# Swapping side chains on a minibinder for a bacterial pathogenicity island protein

The target is a bacterial pathogenicity island protein.

Target sequence: MIKKIKDIIKLEVNYLNRIDKDNTDNDGIILKANNNVNLPNEDNEAYVEIIFTMRSVESNSWENEKNKKRILDDENDQNIIGKLRVNYKIICDFSTEREEKMRDALLEIIEPYFRKEVETLLSNMKLPNFILPYRFWENEDN

Starting binder: DFDKKDKDGYIREFVILLLNDKEKGRLKIIYINVYRNKDSKEIVFIKIRIIEYDKNGKLLKAEYKDEDYN

Every structure and binding outcome here is a computational prediction, not a measurement.

## Tyr35Thr

The binder's Tyr35 hydrogen-bonds to target Asn139. Replacing it with threonine is predicted to weaken binding, so the starting design remains the template. Thr35 makes no steady contact, probably for lack of reach. Contacts elsewhere change too, so the missing bond may not be the cause.

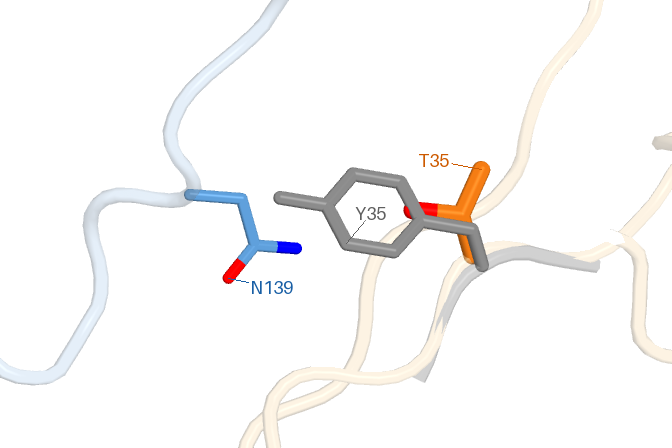
Tyr35Thr beside target Asn139, with the old side chain gray, the new one orange and the target blue. Only one of the repeated predictions is pictured each time, with dashes for its possible hydrogen bonds; only those that persist from model to model count as bonds in the text.

## Ile16Val, Asn20Asp, Ile32Leu and Lys47Leu

Binder Ile16 rests on target Leu31 and Phe130, Asn20 bonds to Asp27's backbone, Ile32 touches Trp62, and Lys47 forms a salt bridge with Asp141. The candidate is predicted to be harmless, and the template stays. Val16 and Leu32 still meet target Phe130 and Trp62, while Asp20 and Leu47 give up their bonds. New hydrogen bonds from binder Arg12 may compensate.

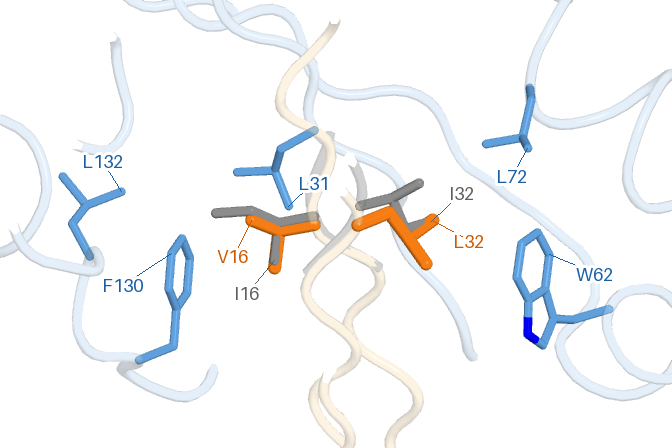
Ile16Val and Ile32Leu with target Leu31, Trp62 and Phe130.

## Leu18Glu

Binder Leu18 pairs its backbone with target Ile29 and lies against Leu31 and Phe130. Glutamate here is computed to be strongly unfavorable. The backbone bond survives, but the binder shifts and loses the side-chain contact with target Leu31. This oily patch likely offers a charge little in return for shedding its water.

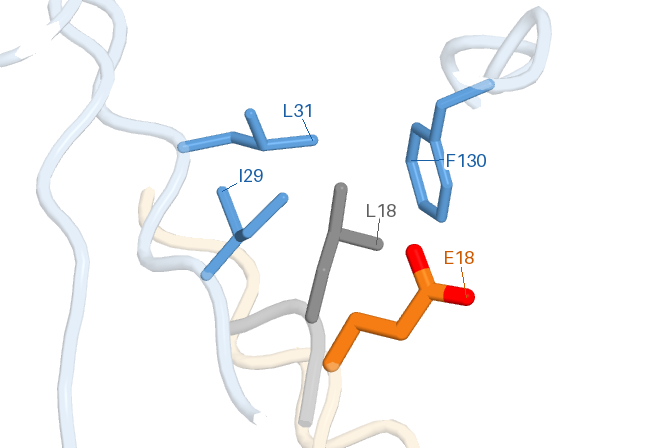
Leu18Glu with target Ile29, Leu31 and Phe130.

## Asn20Pro

Binder Asn20 leans on target Asp27 and bonds to its backbone. This swap is predicted to boost binding and becomes the template. Pro20 keeps the contact without the bond, and binder Leu18 now also nestles against target Ile29. Proline's ring may hold the end of the strand in a useful shape.

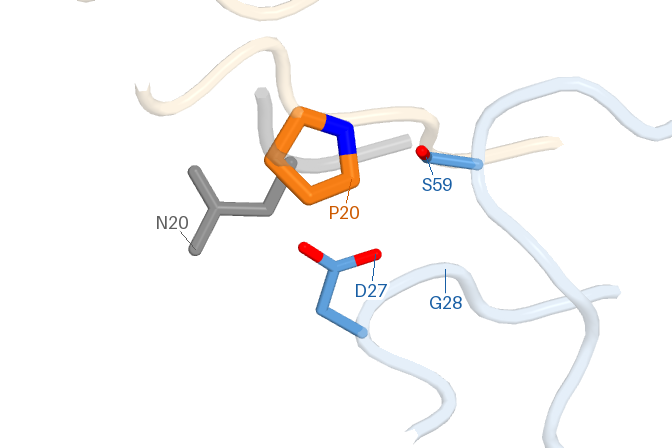
Asn20Pro with target Asp27, Gly28 and Ser59.

## Leu18Ser, Arg36Lys, Ile43Glu and Tyr69Leu

Besides Leu18 on its hydrophobic patch, this candidate changes binder Arg36, salt-bridged to target Asp73; Ile43, against Leu72; and Tyr69, bonded to Glu65. Binding is predicted to weaken sharply. Ser18 loses side-chain contact with target Ile29 and Leu31, and Leu69 disengages. Lys36 sits near target Lys32 and Glu43 near Asp73, so repulsion probably adds to the lost packing.

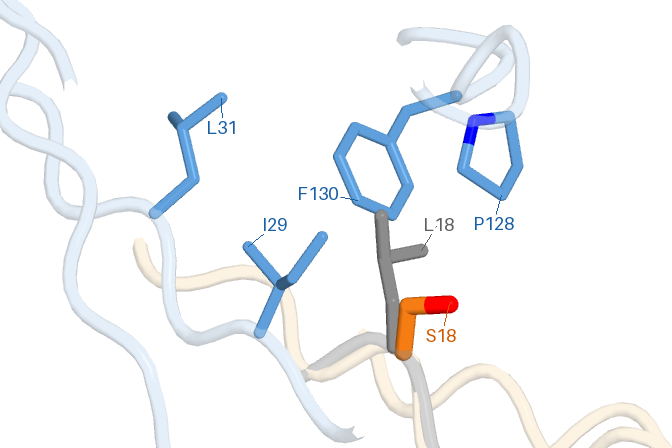
Leu18Ser with target Ile29, Leu31 and Phe130.

## Val15Ala, Ile30Lys, Asn33Gln and Tyr69Asp

Binder Val15 fits against target Ile30, Lys32 and Leu72. The binder's own Ile30 touches target Trp62, Asn33 grazes Phe136, and Tyr69 bonds to Glu65. The set is computed to be neutral and is not kept. The binder shifts, with Ala15, Gln33 and Asp69 contributing little contact. Lys30 stays on target Trp62 and adds a salt bridge to Glu63, possibly offsetting the losses.

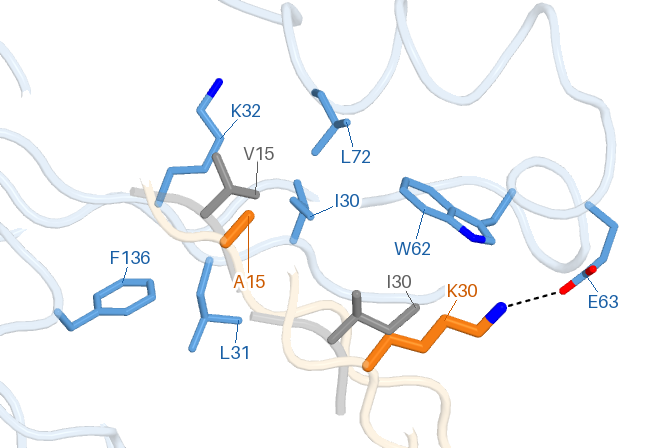
Val15Ala and Ile30Lys with target Ile30, Trp62, Glu63 and Leu72.

## Arg12Lys

In the template, binder Arg12 touches and hydrogen-bonds to target Asn139. Lysine is predicted to leave binding about the same, so arginine stays. Lys12 keeps the contact and bonds to the backbone of target Glu138 instead, suggesting that either long, flexible side chain will do.

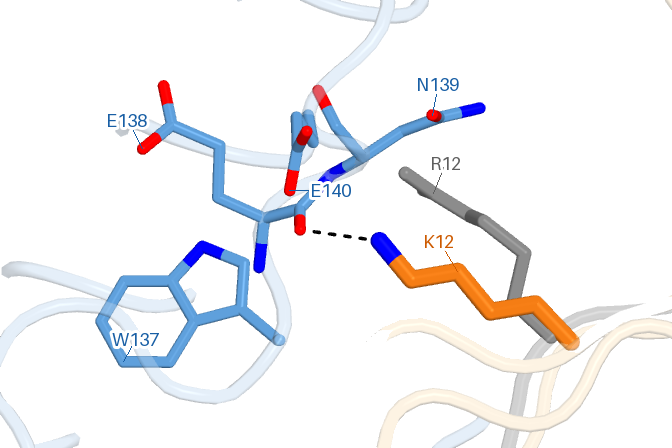
Arg12Lys with target Glu138 and Asn139.

## Leu17Ile, Leu19Pro, Arg49Tyr and Glu67Phe

Binder Leu17 contacts target Ile30, Trp62 and Ile71, Leu19 meets Ser59, Arg49 brushes Pro133, and Glu67 pairs with Lys68. Together these swaps are predicted to be harmful. The binder moves, Ile17 loses target Ile71, and the other new residues make little or no contact. Proline within the binding strand may distort it, though nothing here isolates that effect.

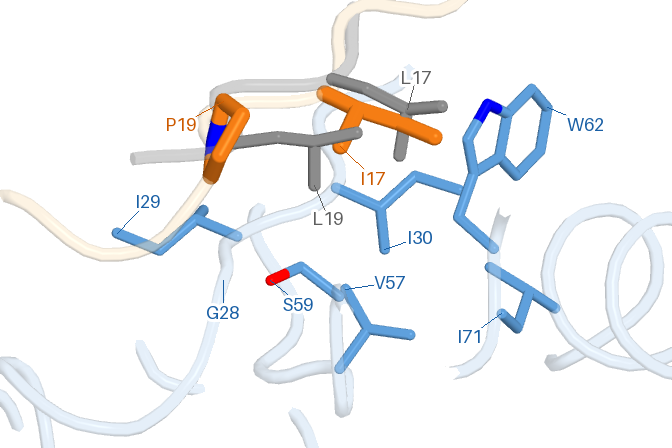
Leu17Ile and Leu19Pro with target Ile30, Ser59, Trp62 and Ile71.

## Glu67Gln

Binder Glu67 sits between an attraction to target Lys68 and a repulsion from Glu65. Glutamine is computed to make no real difference and is not adopted. Gln67 hydrogen-bonds to target Glu65, and the relief from repulsion plausibly balances the lost salt bridge.

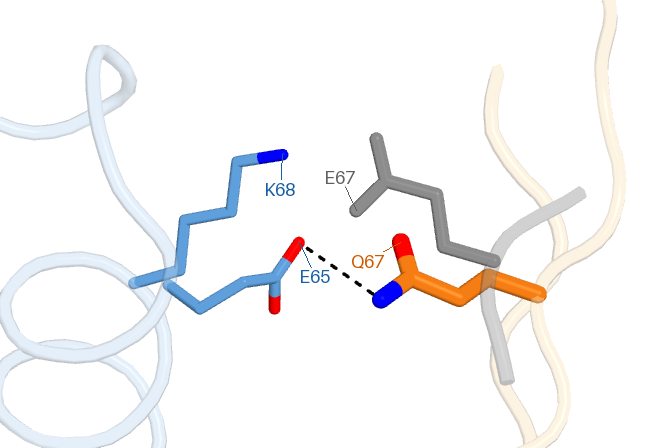
Glu67Gln with target Glu65 and Lys68.

## Leu18Ile, Pro20Lys, Tyr31Leu and Tyr69Arg

Binder Leu18 covers target Ile29, Leu31 and Phe130, and Pro20 touches Asp27. Binder Tyr31 bonds to target Ile131's backbone and rests on Pro133, while Tyr69 bonds to Glu65. The candidate is predicted to diminish binding. In a shifted pose, Ile18 meets target Leu127, Leu31 of the binder meets Phe136, and Lys20 and Arg69 contribute little. Side-chain shape may matter as well as oiliness, but the causes cannot be separated.

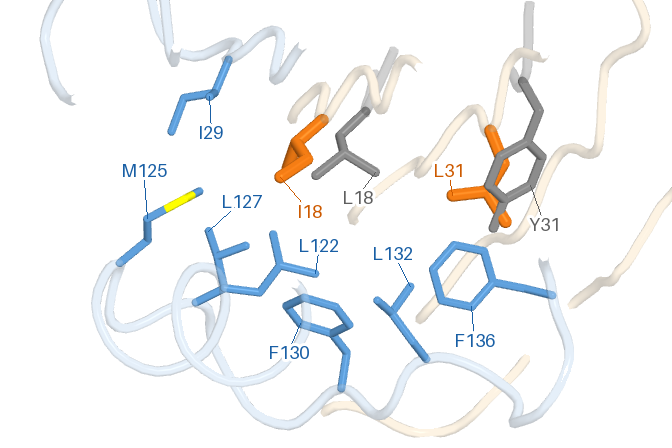
Leu18Ile and Tyr31Leu with target Ile29, Leu127, Phe130 and Phe136.

## Lys4Glu, Ile32Val, Asn33Thr and Ile46Leu

Binder Lys4 has no steady partner, Ile32 and Ile46 touch target Trp62, and Asn33 skims Phe136 and Glu138. These swaps are predicted to be harmless, leaving the template unchanged. Glu4 stays free, Val32 keeps target Trp62, Thr33 bonds to Asn139, and Leu46 moves to Leu72. The target's helical face seems to accept several aliphatic shapes.

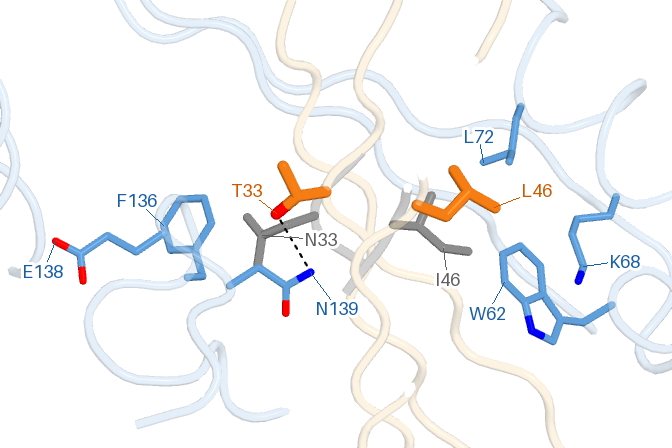
Asn33Thr and Ile46Leu with target Trp62, Leu72 and Asn139.

## Glu13Lys, Phe14Leu, Leu17Arg and Pro20Ser

Binder Glu13 is peripheral, Phe14 touches target Ala33, Pro133 and Phe136, Leu17 sits among Ile30, Trp62 and Ile71, and Pro20 meets Asp27. The combination is computed to be highly unfavorable. No reliable bound arrangement emerges, so contacts cannot explain it. Arginine at a hydrophobic site is one suspect.

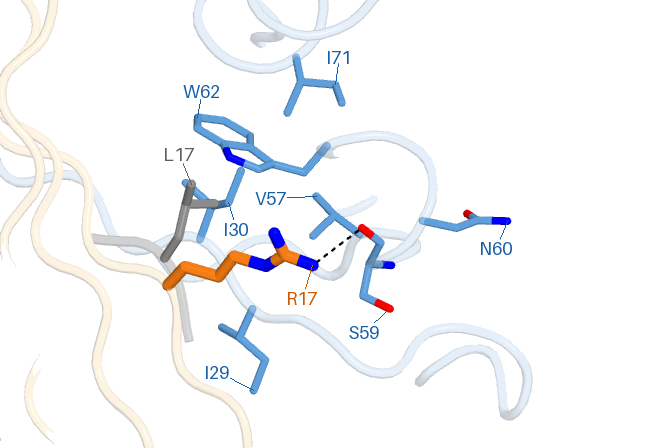
Leu17Arg with target Ile30, Trp62 and Ile71.

## Lys5Met, Ile16Glu, Leu17Lys and Asn33Trp

Binder Lys5 and Asn33 have little contact, whereas Ile16 lies on target Leu31 and Phe130, and Leu17 on Ile30, Trp62 and Ile71. Predicted binding is greatly diminished. The binder's placement is too uncertain to read, but charging both hydrophobic strand positions is a likely problem.

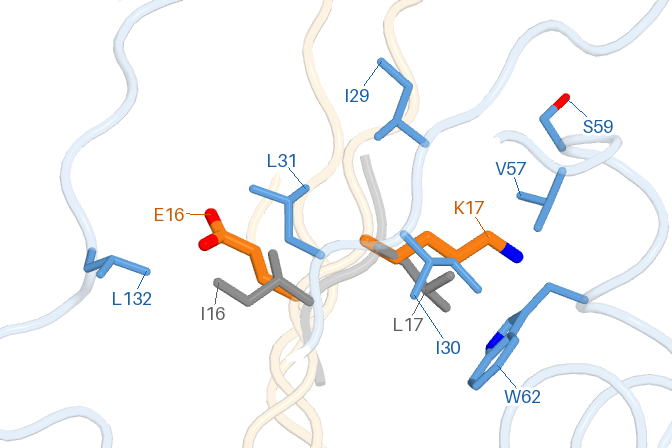
Leu17Lys and Ile16Glu with target Ile30, Leu31 and Trp62.

## Arg12Lys, Leu19Gly, Tyr31Arg and Ile46Ala

Binder Arg12 contacts target Asn139, Leu19 meets Ser59, Tyr31 engages Ile131 and Pro133, and Ile46 touches Trp62. This candidate is predicted to be very harmful, and it yields no trustworthy pose. Since Arg12Lys alone is computed to be neutral, the other swaps, which all remove hydrophobic surface, are the likelier causes.

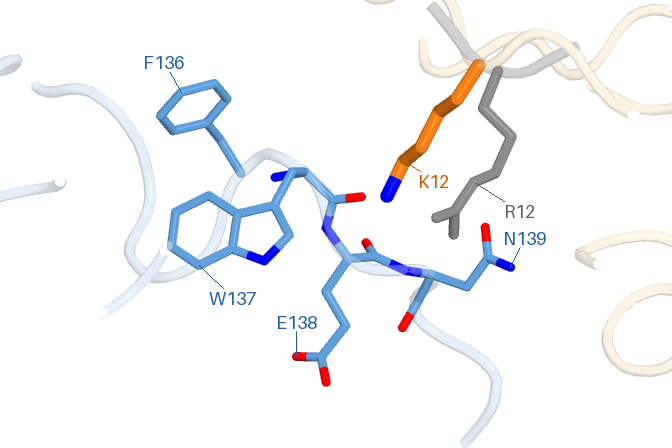
Arg12Lys laid onto the template's pose, with target Glu138 and Asn139.

## Phe14Pro, Asn33Ile, Tyr64Phe and Glu67Ile

Binder Phe14 bonds to target Ala33's backbone and touches Pro133 and Phe136. Binder Asn33 and Tyr64 have little or no contact, and Glu67 sits by target Glu65 and Lys68. The set is predicted to strengthen binding, and all four swaps enter the template.

The binder shifts. Pro14 keeps target Phe136, Ile67 rests against Lys68, and Ile33 and Phe64 have no steady partner. Binder Ile16 gains target Pro133 and Phe136, and Arg12 pairs its backbone with Glu140. The new seating may explain the gain, though no single swap can take credit. Binder Tyr35 loses its bond to target Asn139, so that bond appears dispensable.

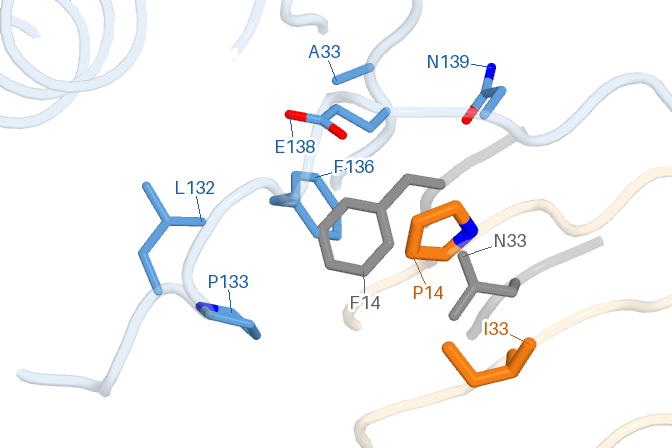
Phe14Pro and Asn33Ile with target Ala33, Pro133 and Phe136.

## Val15Ile, Leu18Glu, Tyr31Phe and Arg36Asn

Binder Val15 touches target Ile30, Lys32 and Leu72, Leu18 covers Leu31 and Phe130, Tyr31 bonds to Ile131, and Arg36 pairs with Asp73. The swaps are predicted to weaken binding severely. No dependable complex is modelled. Leu18Glu, strongly unfavorable alone in the earlier prediction, could be explanation enough.

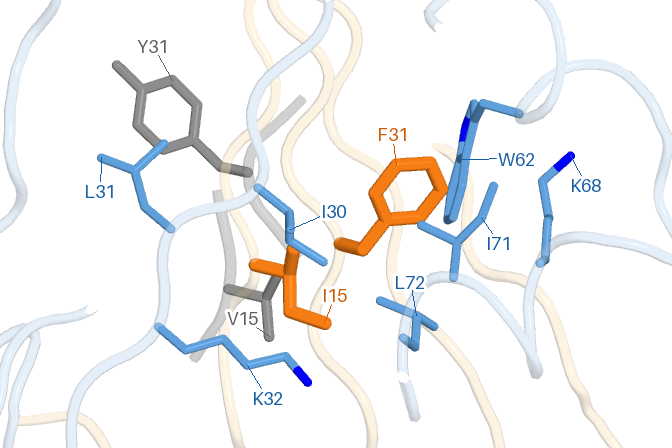
Val15Ile and Tyr31Phe laid onto the template's pose, with target Ile30, Lys32 and Leu72.

## Glu13Thr, Leu17Val, Lys22Arg and Tyr31Gly

Binder Glu13 is at the margin, Leu17 touches target Ile30 and Trp62, Lys22 meets Asp27, and Tyr31 holds Ile131 and Pro133. The result is computed to be unfavorable. Thr13 stays marginal, Val17 keeps its partners, and Arg22 moves to target Asp25. Gly31 makes no steady contact, so losing the tyrosine's ring and hydrogen bond is a plausible cause.

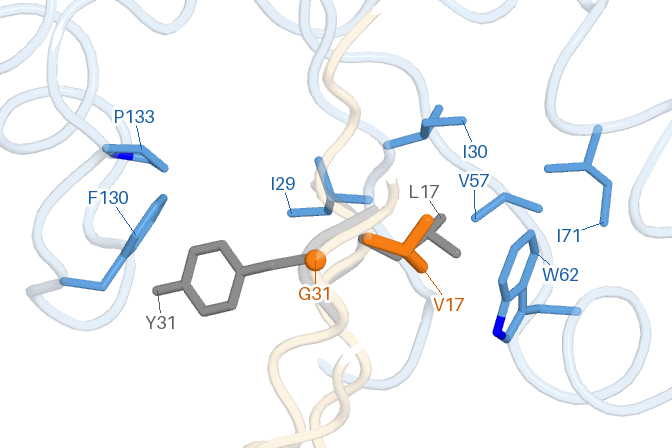
Leu17Val and Tyr31Gly with target Ile30, Trp62 and Pro133.

## Arg12Lys on the current template

Binder Arg12 now pairs its backbone with target Glu140. Lysine is again predicted to be harmless and is not kept. Lys12 loses that bond and only brushes target Asn139, suggesting that this edge contact matters little.

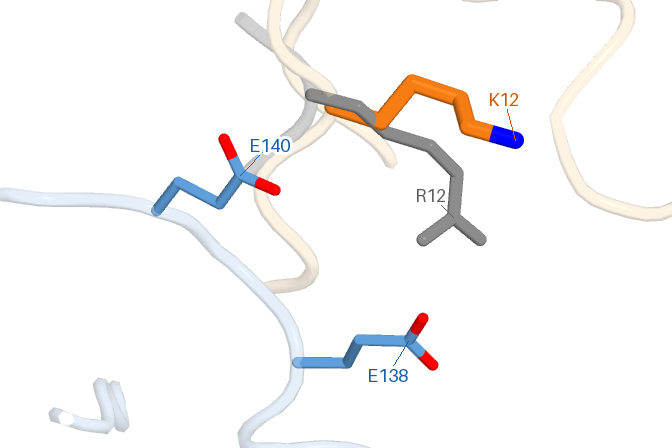
Arg12Lys with target Glu138 and Glu140.

## Asp8Lys

Binder Asp8, in a loop, just grazes target Asn142. Reversing its charge is computed to be neutral, and the template stands. Lys8 finds no steady partner, and binder Arg12 loses its bond to target Glu140. The position probably lies too far out to matter much.

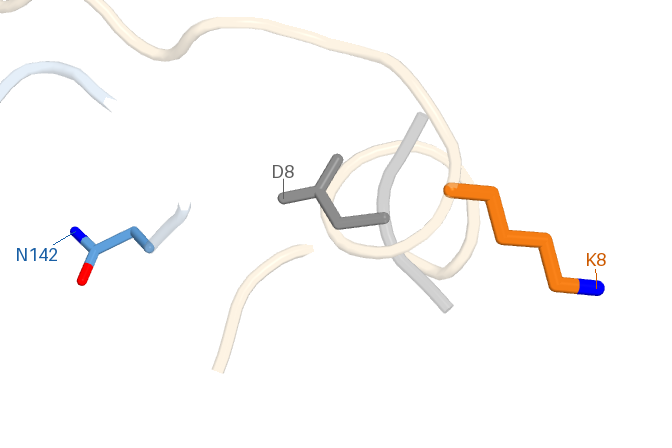
Asp8Lys near target Asn142.

## What this target wants

The best design carries Phe14Pro, Asn20Pro, Asn33Ile, Tyr64Phe and Glu67Ile. It is predicted to bind better than the starting design, with a confidently modelled interface.

Final binder: DFDKKDKDGYIREPVILLLPDKEKGRLKIIYIIVYRNKDSKEIVFIKIRIIEYDKNGKLLKAEFKDIDYN

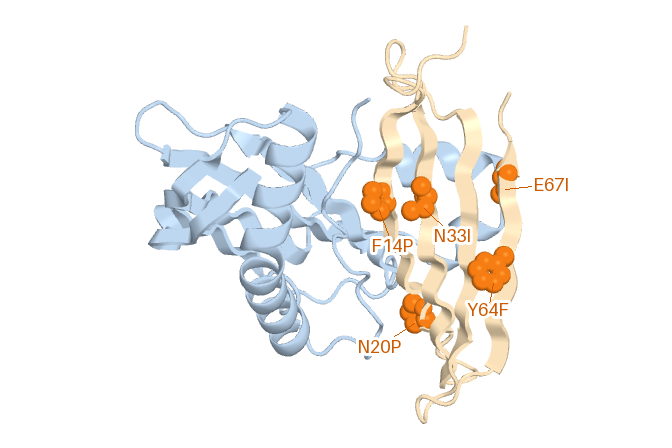
The final complex, with the target pale blue, the binder pale orange and the changed side chains as orange spheres.

The predictions favor a binder strand that pairs with the target's own, through backbone bonds from binder positions 16 and 18 to target Leu31 and Ile29. Both faces of that strand do best with hydrophobic side chains. On one, binder Ile16 and Leu18 cover target Leu31 and Phe130. On the other, Val15, Leu17 and Leu19 meet target Ile30, Leu72 and Trp62, backed by aliphatic residues at binder positions 32, 34, 43 and 46.

Proline is favored at binder position 20, and at 14 in the company of its fellow swaps. Tyrosine looks worth keeping at 31, where it bonds to target Ile131 and rests on Pro133, as does arginine at 36, opposite target Asp73. The evidence for both comes only from grouped swaps. Binder positions 8, 12 and 67 are more forgiving.

The predictions argue most clearly against a charge at binder position 18. Less directly, they discourage charges at 16 and 17, proline or glycine at 19, shortening Tyr35, and placing like charges beside target Asp73.